# Nanobody variants against sulfur reduction protein DsrE

The target was sulfur reduction protein DsrE from Euzebya.

Target sequence: MRTTVLLSAGDCWPLHLSALLSQKGEEVTVVLLDRGADLARPAHPSNDRVATALAAGAAVLVDTDALRRRGIPPTAVADGIKPTDIPSVGDLLVDATDKAVWL

Starting nanobody, numbered sequentially along the chain: DVQLVESGGGLVQAGGSLRLSCAASGFTISDDLMYWGRQAPGKGREWVSGIFSGDGMTAYASSVKGRFTISRDNAKNTLYLQMNNLKPEDTALYYCARLPRGSIFSNYWGQGTQVTVSS

All structures were predicted, and the binding outcomes drawn from them were computed rather than measured.

## 1. L33Y/N107L

With L33Y/N107L, predicted binding suffered greatly relative to the starting design, the first parent. Binder Leu33 had rested against target Trp102, and binder Asn107 had hydrogen-bonded to the backbone of target Leu93. A leucine side chain cannot form that bond, but the variant could not be placed reliably, leaving the cause uncertain.

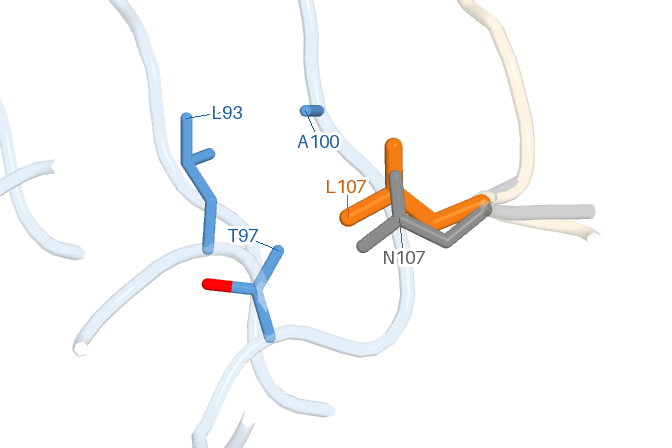
N107L near target Leu93, Thr97 and Ala100, with the old side chain gray, the new one orange and target residues blue. The close-ups each come from a single predicted structure, whose polar contacts are dashed; only those that persist from model to model count as bonds in the text.

## 2. S103E/F105S

The S103E/F105S variant was predicted to bind better and became the parent. In CDR3, Glu103 remained peripheral, while Ser105 kept the main-chain hydrogen bond to target Ala100. That bond needs no aromatic ring, but the contacts did not explain the gain.

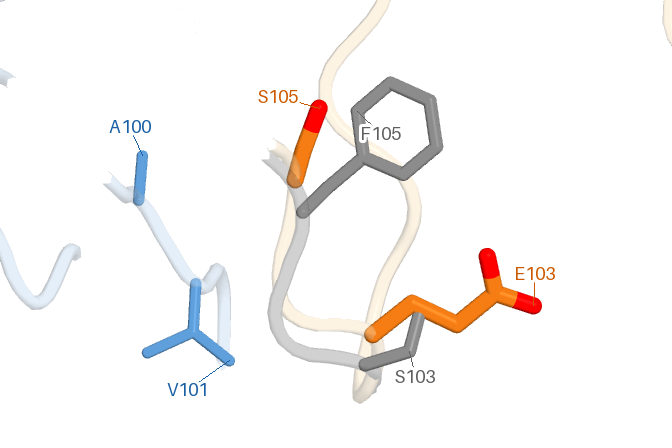
S103E/F105S beside target Ala100 and Val101.

## 3. L33V/S53L

L33V/S53L left the nanobody a weaker predicted binder. Val33 still met target Trp102, and Leu53 now lay against target Asp34 and Trp102, while binder Ile104 lost contact with target Val101. Shortening residue 33 or placing a hydrophobic group beside a carboxylate may have been costly.

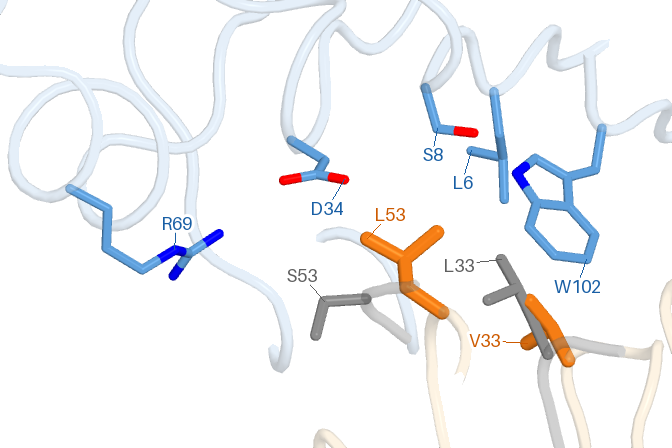
L33V/S53L near target Asp34, Arg69 and Trp102.

## 4. P100M/S105D

Between P100M/S105D and the parent, the computed advantage went to the parent. Met100, like proline, only grazed target Trp102. Asp105 kept its main-chain bond and reached target Lys99, but binder Ile104 lost that lysine and binder Asn107 lost its bond to target Leu93. These losses may have outweighed any charge attraction.

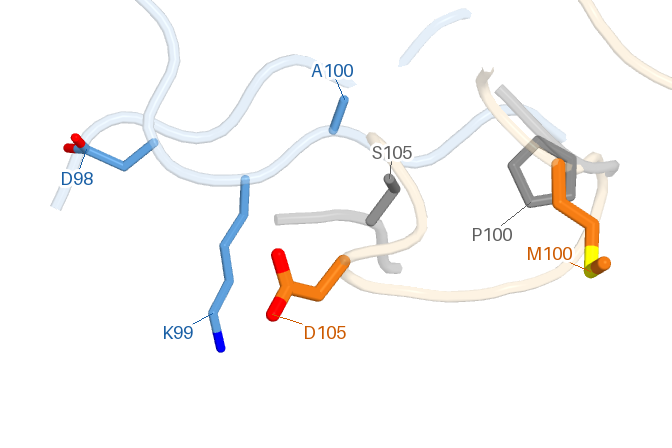
P100M/S105D with target Asp98, Lys99 and Ala100.

## 5. G54N/R101Y

Modelled binding suffered with G54N/R101Y. The backbone of binder Gly54 had hydrogen-bonded to target Asp34, whereas Asn54 made no consistent contact. Tyr101 retained arginine's contact with target Trp102 and added target Leu103, apparently too little to offset the lost bond or charge.

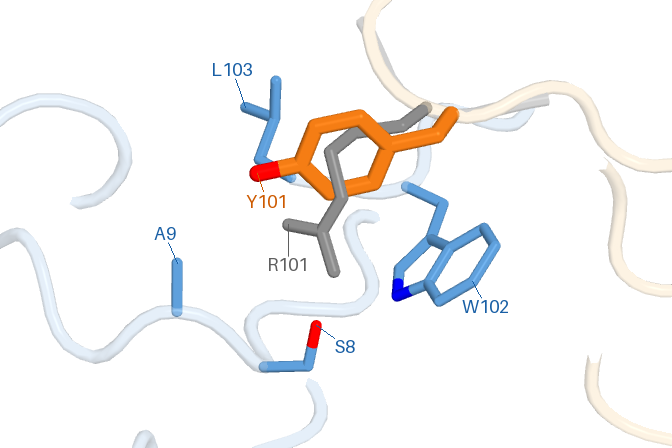
R101Y near target Ser8, Trp102 and Leu103.

## 6. D32R/F52R

The D32R/F52R variant was predicted to be far less able to bind, and no reliable binding mode emerged. Binder Asp32 had been marginal, but Phe52 in CDR2 had covered target Ile86, Val89 and Leu93. This hydrophobic helical surface would probably accommodate a charged arginine poorly.

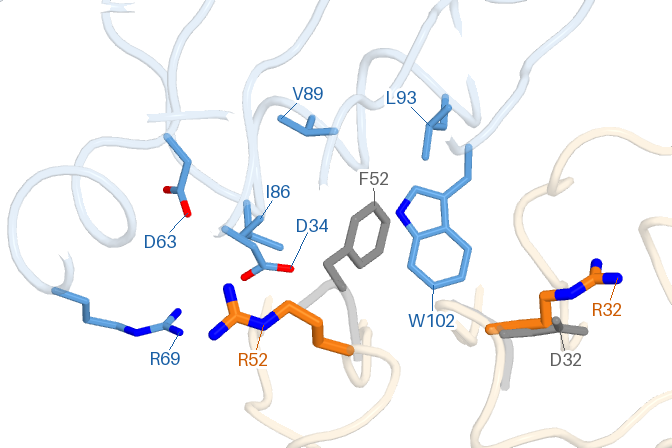
D32R/F52R superimposed on the parent's pose, with target Ile86, Val89, Leu93 and Trp102.

## 7. L33F/I104L

L33F/I104L produced a weaker binder in the predictions. Phe33 only brushed target Leu93 and Trp102, loosening the contact leucine had made with the tryptophan. Leu104 added target Ala100 to its contacts, and binder Leu99 gained target Leu93, but these additions seemingly did not compensate.

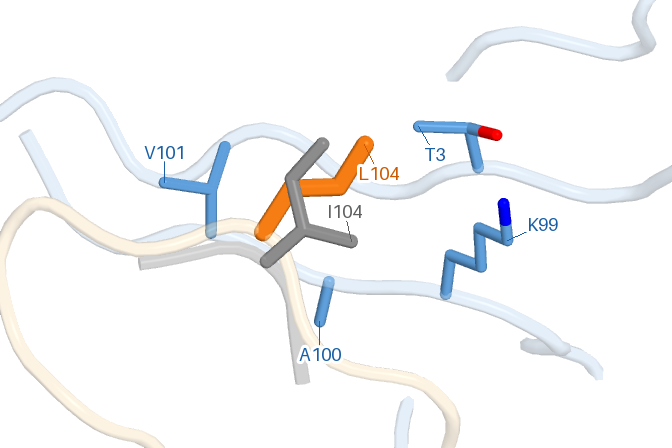
I104L beside target Lys99, Ala100 and Val101.

## 8. L99I/S106W

Against the parent, L99I/S106W held the predicted advantage and was carried forward. Ile99 kept contact with target Leu6, Ala100 and Trp102 and added Leu93 and Val101. Where serine had scarcely reached the target, Trp106 lay against its Met1, Asp98 and Lys99. Binder Pro100 also gained a main-chain bond to target Trp102. Broader packing by either substitution could have contributed.

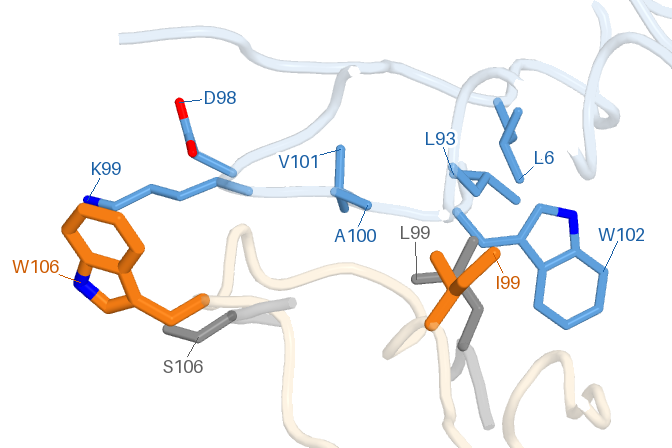
L99I/S106W among target Leu6, Leu93 and Asp98 through Trp102.

## 9. I99L/W106Y

With I99L/W106Y, predicted binding was essentially unaffected, and the parent was retained. Leu99 contacted only target Leu93 and Ala100, and Tyr106 only target Lys99, while binder Asn107 gained a bond to the backbone of target Val94. This sequence differed from variant 2 only by tyrosine at 106, suggesting that an aromatic residue there supplied much of variant 8's gain.

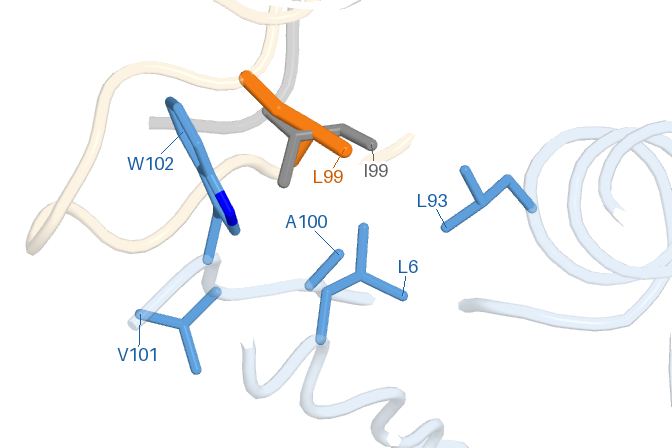
I99L near target Leu6, Leu93, Ala100 and Trp102.

## 10. L33F/I99V

The L33F/I99V variant was expected to bind less well. Val99 kept all of isoleucine's partners, and Phe33 met target Leu93 as well as Trp102. However, binder Phe52 lost target Leu93 and binder Met57 lost target Arg69, so the larger ring may have disturbed CDR2.

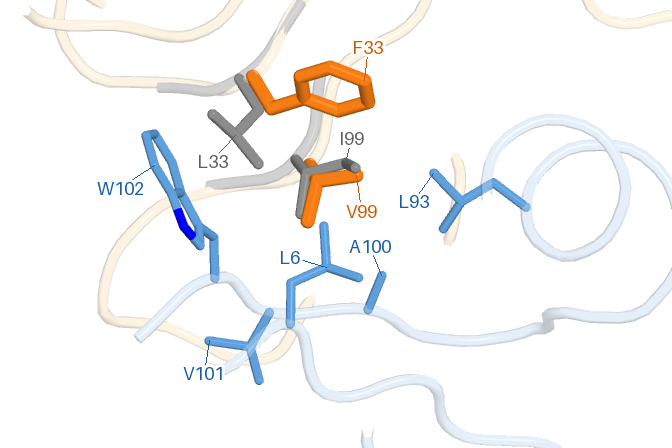
L33F/I99V near target Leu6, Leu93 and Trp102.

## 11. I104T/S105G

I104T/S105G left a weaker modelled binder. Thr104 still contacted target Lys99 and Val101, and Gly105 still bonded to target Ala100, although binder Met57 lost target Arg69. Reduced hydrophobicity at 104 and a more flexible backbone at 105 were plausible causes.

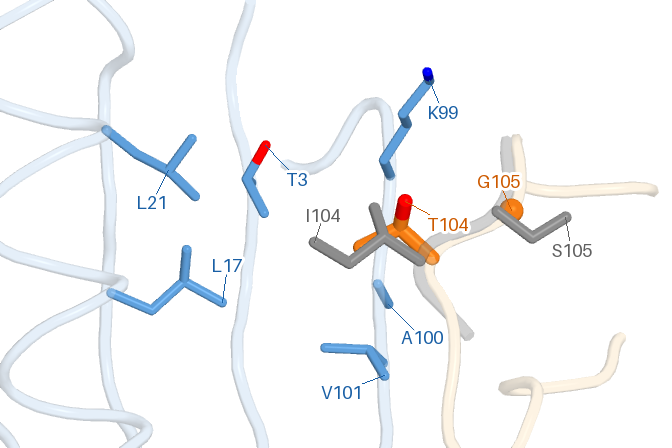
I104T/S105G beside target Lys99, Ala100 and Val101.

## 12. I104G/N107D

Comparing I104G/N107D with the parent, the predictions favored the parent by a wide margin. Gly104 gave up the packing against target Lys99 and Val101. Asp107 lost asparagine's bonds to target Leu93, Thr97 and Asp98, and binder Ser105 no longer bonded to target Ala100. Aspartate's charged side chain cannot donate hydrogen bonds to backbone carbonyls, and together with glycine it probably loosened this stretch of CDR3.

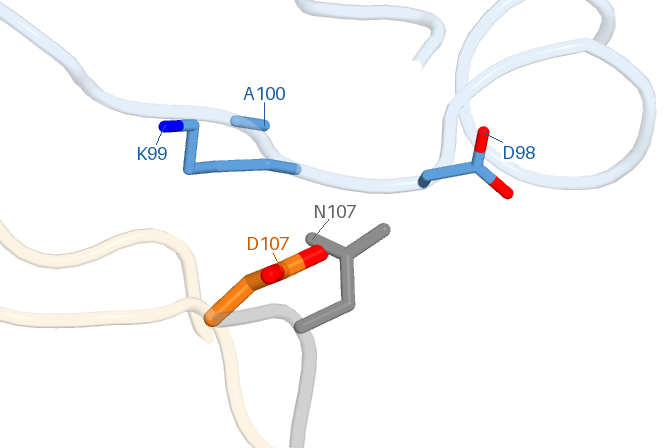
N107D near target Asp98, Lys99 and Ala100, with the parent superimposed on the variant's pose.

## 13. F52M/N107Y

Computed binding declined with F52M/N107Y. Met52 retained target Ile86 but lost Leu93. Tyr107 lay against target Leu93 and Thr97 and still bonded to the former, yet the bonds to target Thr97 and Asp98 disappeared. Compact asparagine appeared better suited to this backbone site.

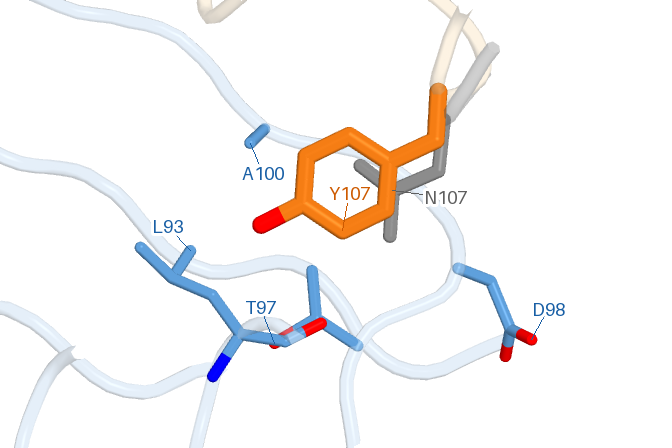
N107Y near target Leu93, Thr97 and Asp98.

## 14. L33F/W106Y

The L33F/W106Y variant was predicted to be less able to bind. Phe33 stayed against target Trp102, but binder Phe52 again lost target Leu93. Tyr106 kept target Met1 and Lys99 while losing Asp98. Because Tyr106 had been tolerated in variant 9, Phe33 was the likelier cause.

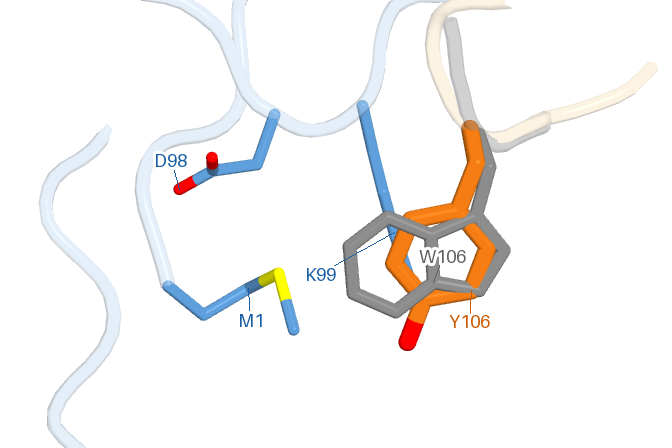
W106Y beside target Met1, Asp98 and Lys99.

## 15. D31M/D32K

D31M/D32K made the nanobody a weaker predicted binder. Both CDR1 positions only skimmed target Trp102 before and after, so the contacts offered no explanation. Altered charge or loop conformation may have mattered.

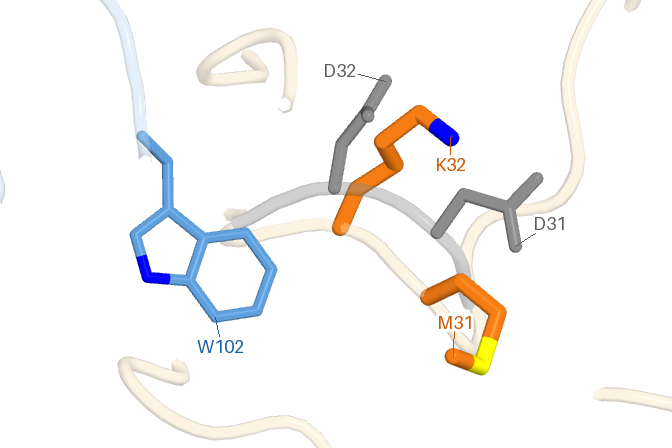
D31M/D32K near target Trp102.

## 16. R101L/S105D

Between R101L/S105D and the parent, the modelled advantage lay with the parent. Leu101 preserved the contact with target Trp102, and Asp105 the main-chain bond to target Ala100. The contacts left the decline unexplained, although both substitutions made CDR3 more negative.

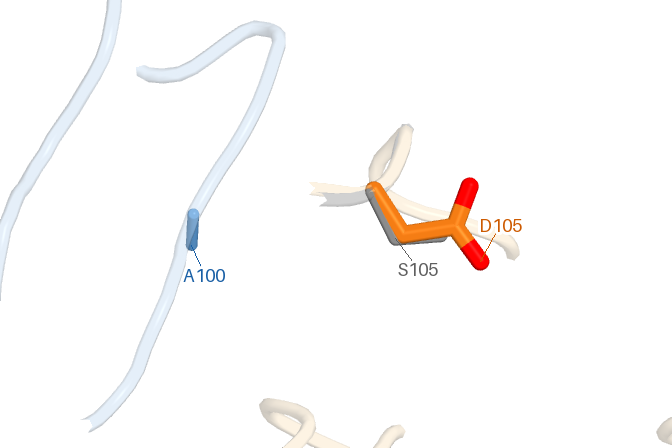
S105D beside target Ala100.

## 17. L33Q/S105A

With L33Q/S105A, predicted binding fell sharply. Gln33 still met target Trp102, and Ala105 still bonded to target Ala100, so no lost contact accounted for the drop. A polar amide may have been a poor replacement for leucine against the indole ring, though removing the serine hydroxyl could also have contributed.

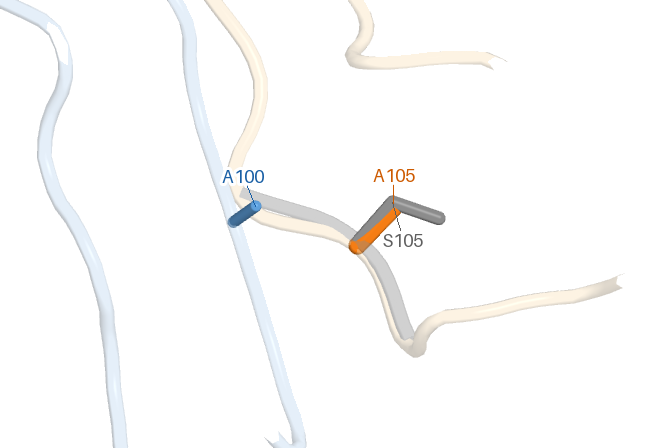
S105A beside target Ala100.

## 18. S53Q/P100F

The S53Q/P100F variant was expected to bind about as well as the parent, which was retained. Gln53 lost serine's faint contacts, Phe100 lacked proline's main-chain bond to target Trp102, and binder Ile99 packed less widely. New hydrogen bonds from binder Arg101 to target Ser8 and from binder Asn107 to target Val94 may have compensated.

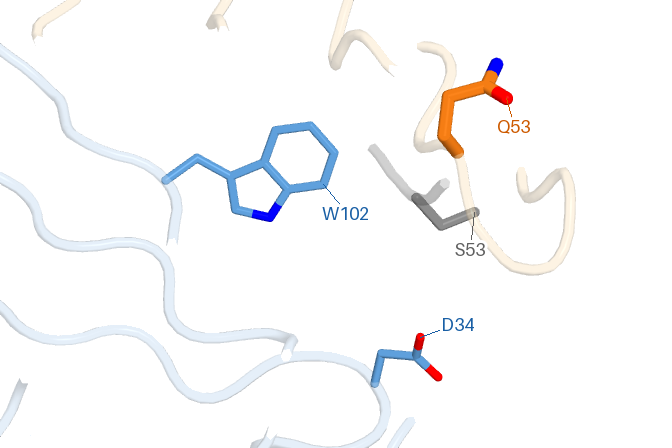
S53Q near target Asp34 and Trp102.

## Final design and target preferences

Variant 8, carrying L99I/S103E/F105S/S106W, was the best overall. It was predicted to bind far better than the starting design, with moderate confidence in its modelled interface.

Final sequence: DVQLVESGGGLVQAGGSLRLSCAASGFTISDDLMYWGRQAPGKGREWVSGIFSGDGMTAYASSVKGRFTISRDNAKNTLYLQMNNLKPEDTALYYCARIPRGEISWNYWGQGTQVTVSS

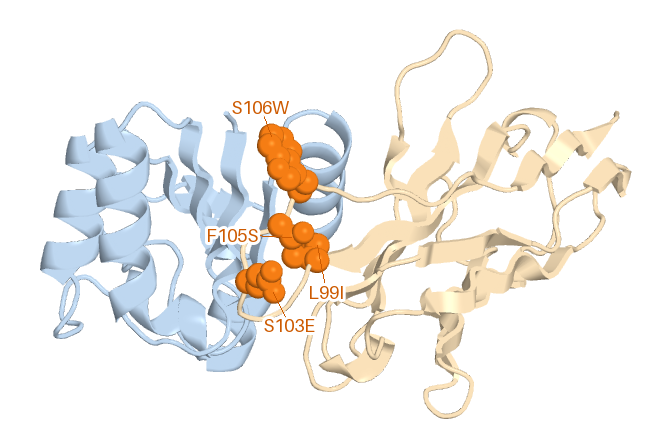
The final complex, with the target pale blue, the binder pale orange and the L99I/S103E/F105S/S106W side chains as orange spheres.

The predictions favored a CDR3 running along target Asp98 to Trp102, held by main-chain bonds from binder positions 100, 102, 105 and 107. The preferred binder side chains were isoleucine or leucine at 99, arginine at 101, isoleucine at 104, serine at 105, an aromatic at 106 and hydrogen-bonding asparagine at 107.

They also favored medium-sized, aliphatic Leu33 against target Trp102 and aromatic Phe52 against target Ile86 and Leu93. Binder Tyr35, Arg45, Trp47, Ala59 and Trp109 covered more of the helical surface from target Ile86 to Val94, but were never varied.

Disfavored variants included those with aromatic, smaller or polar residues at binder position 33, arginine or methionine at 52, replacements for Ile104 or Asn107, and aspartate at 105. Since substitutions were made in pairs, these preferences at individual positions remain inferences.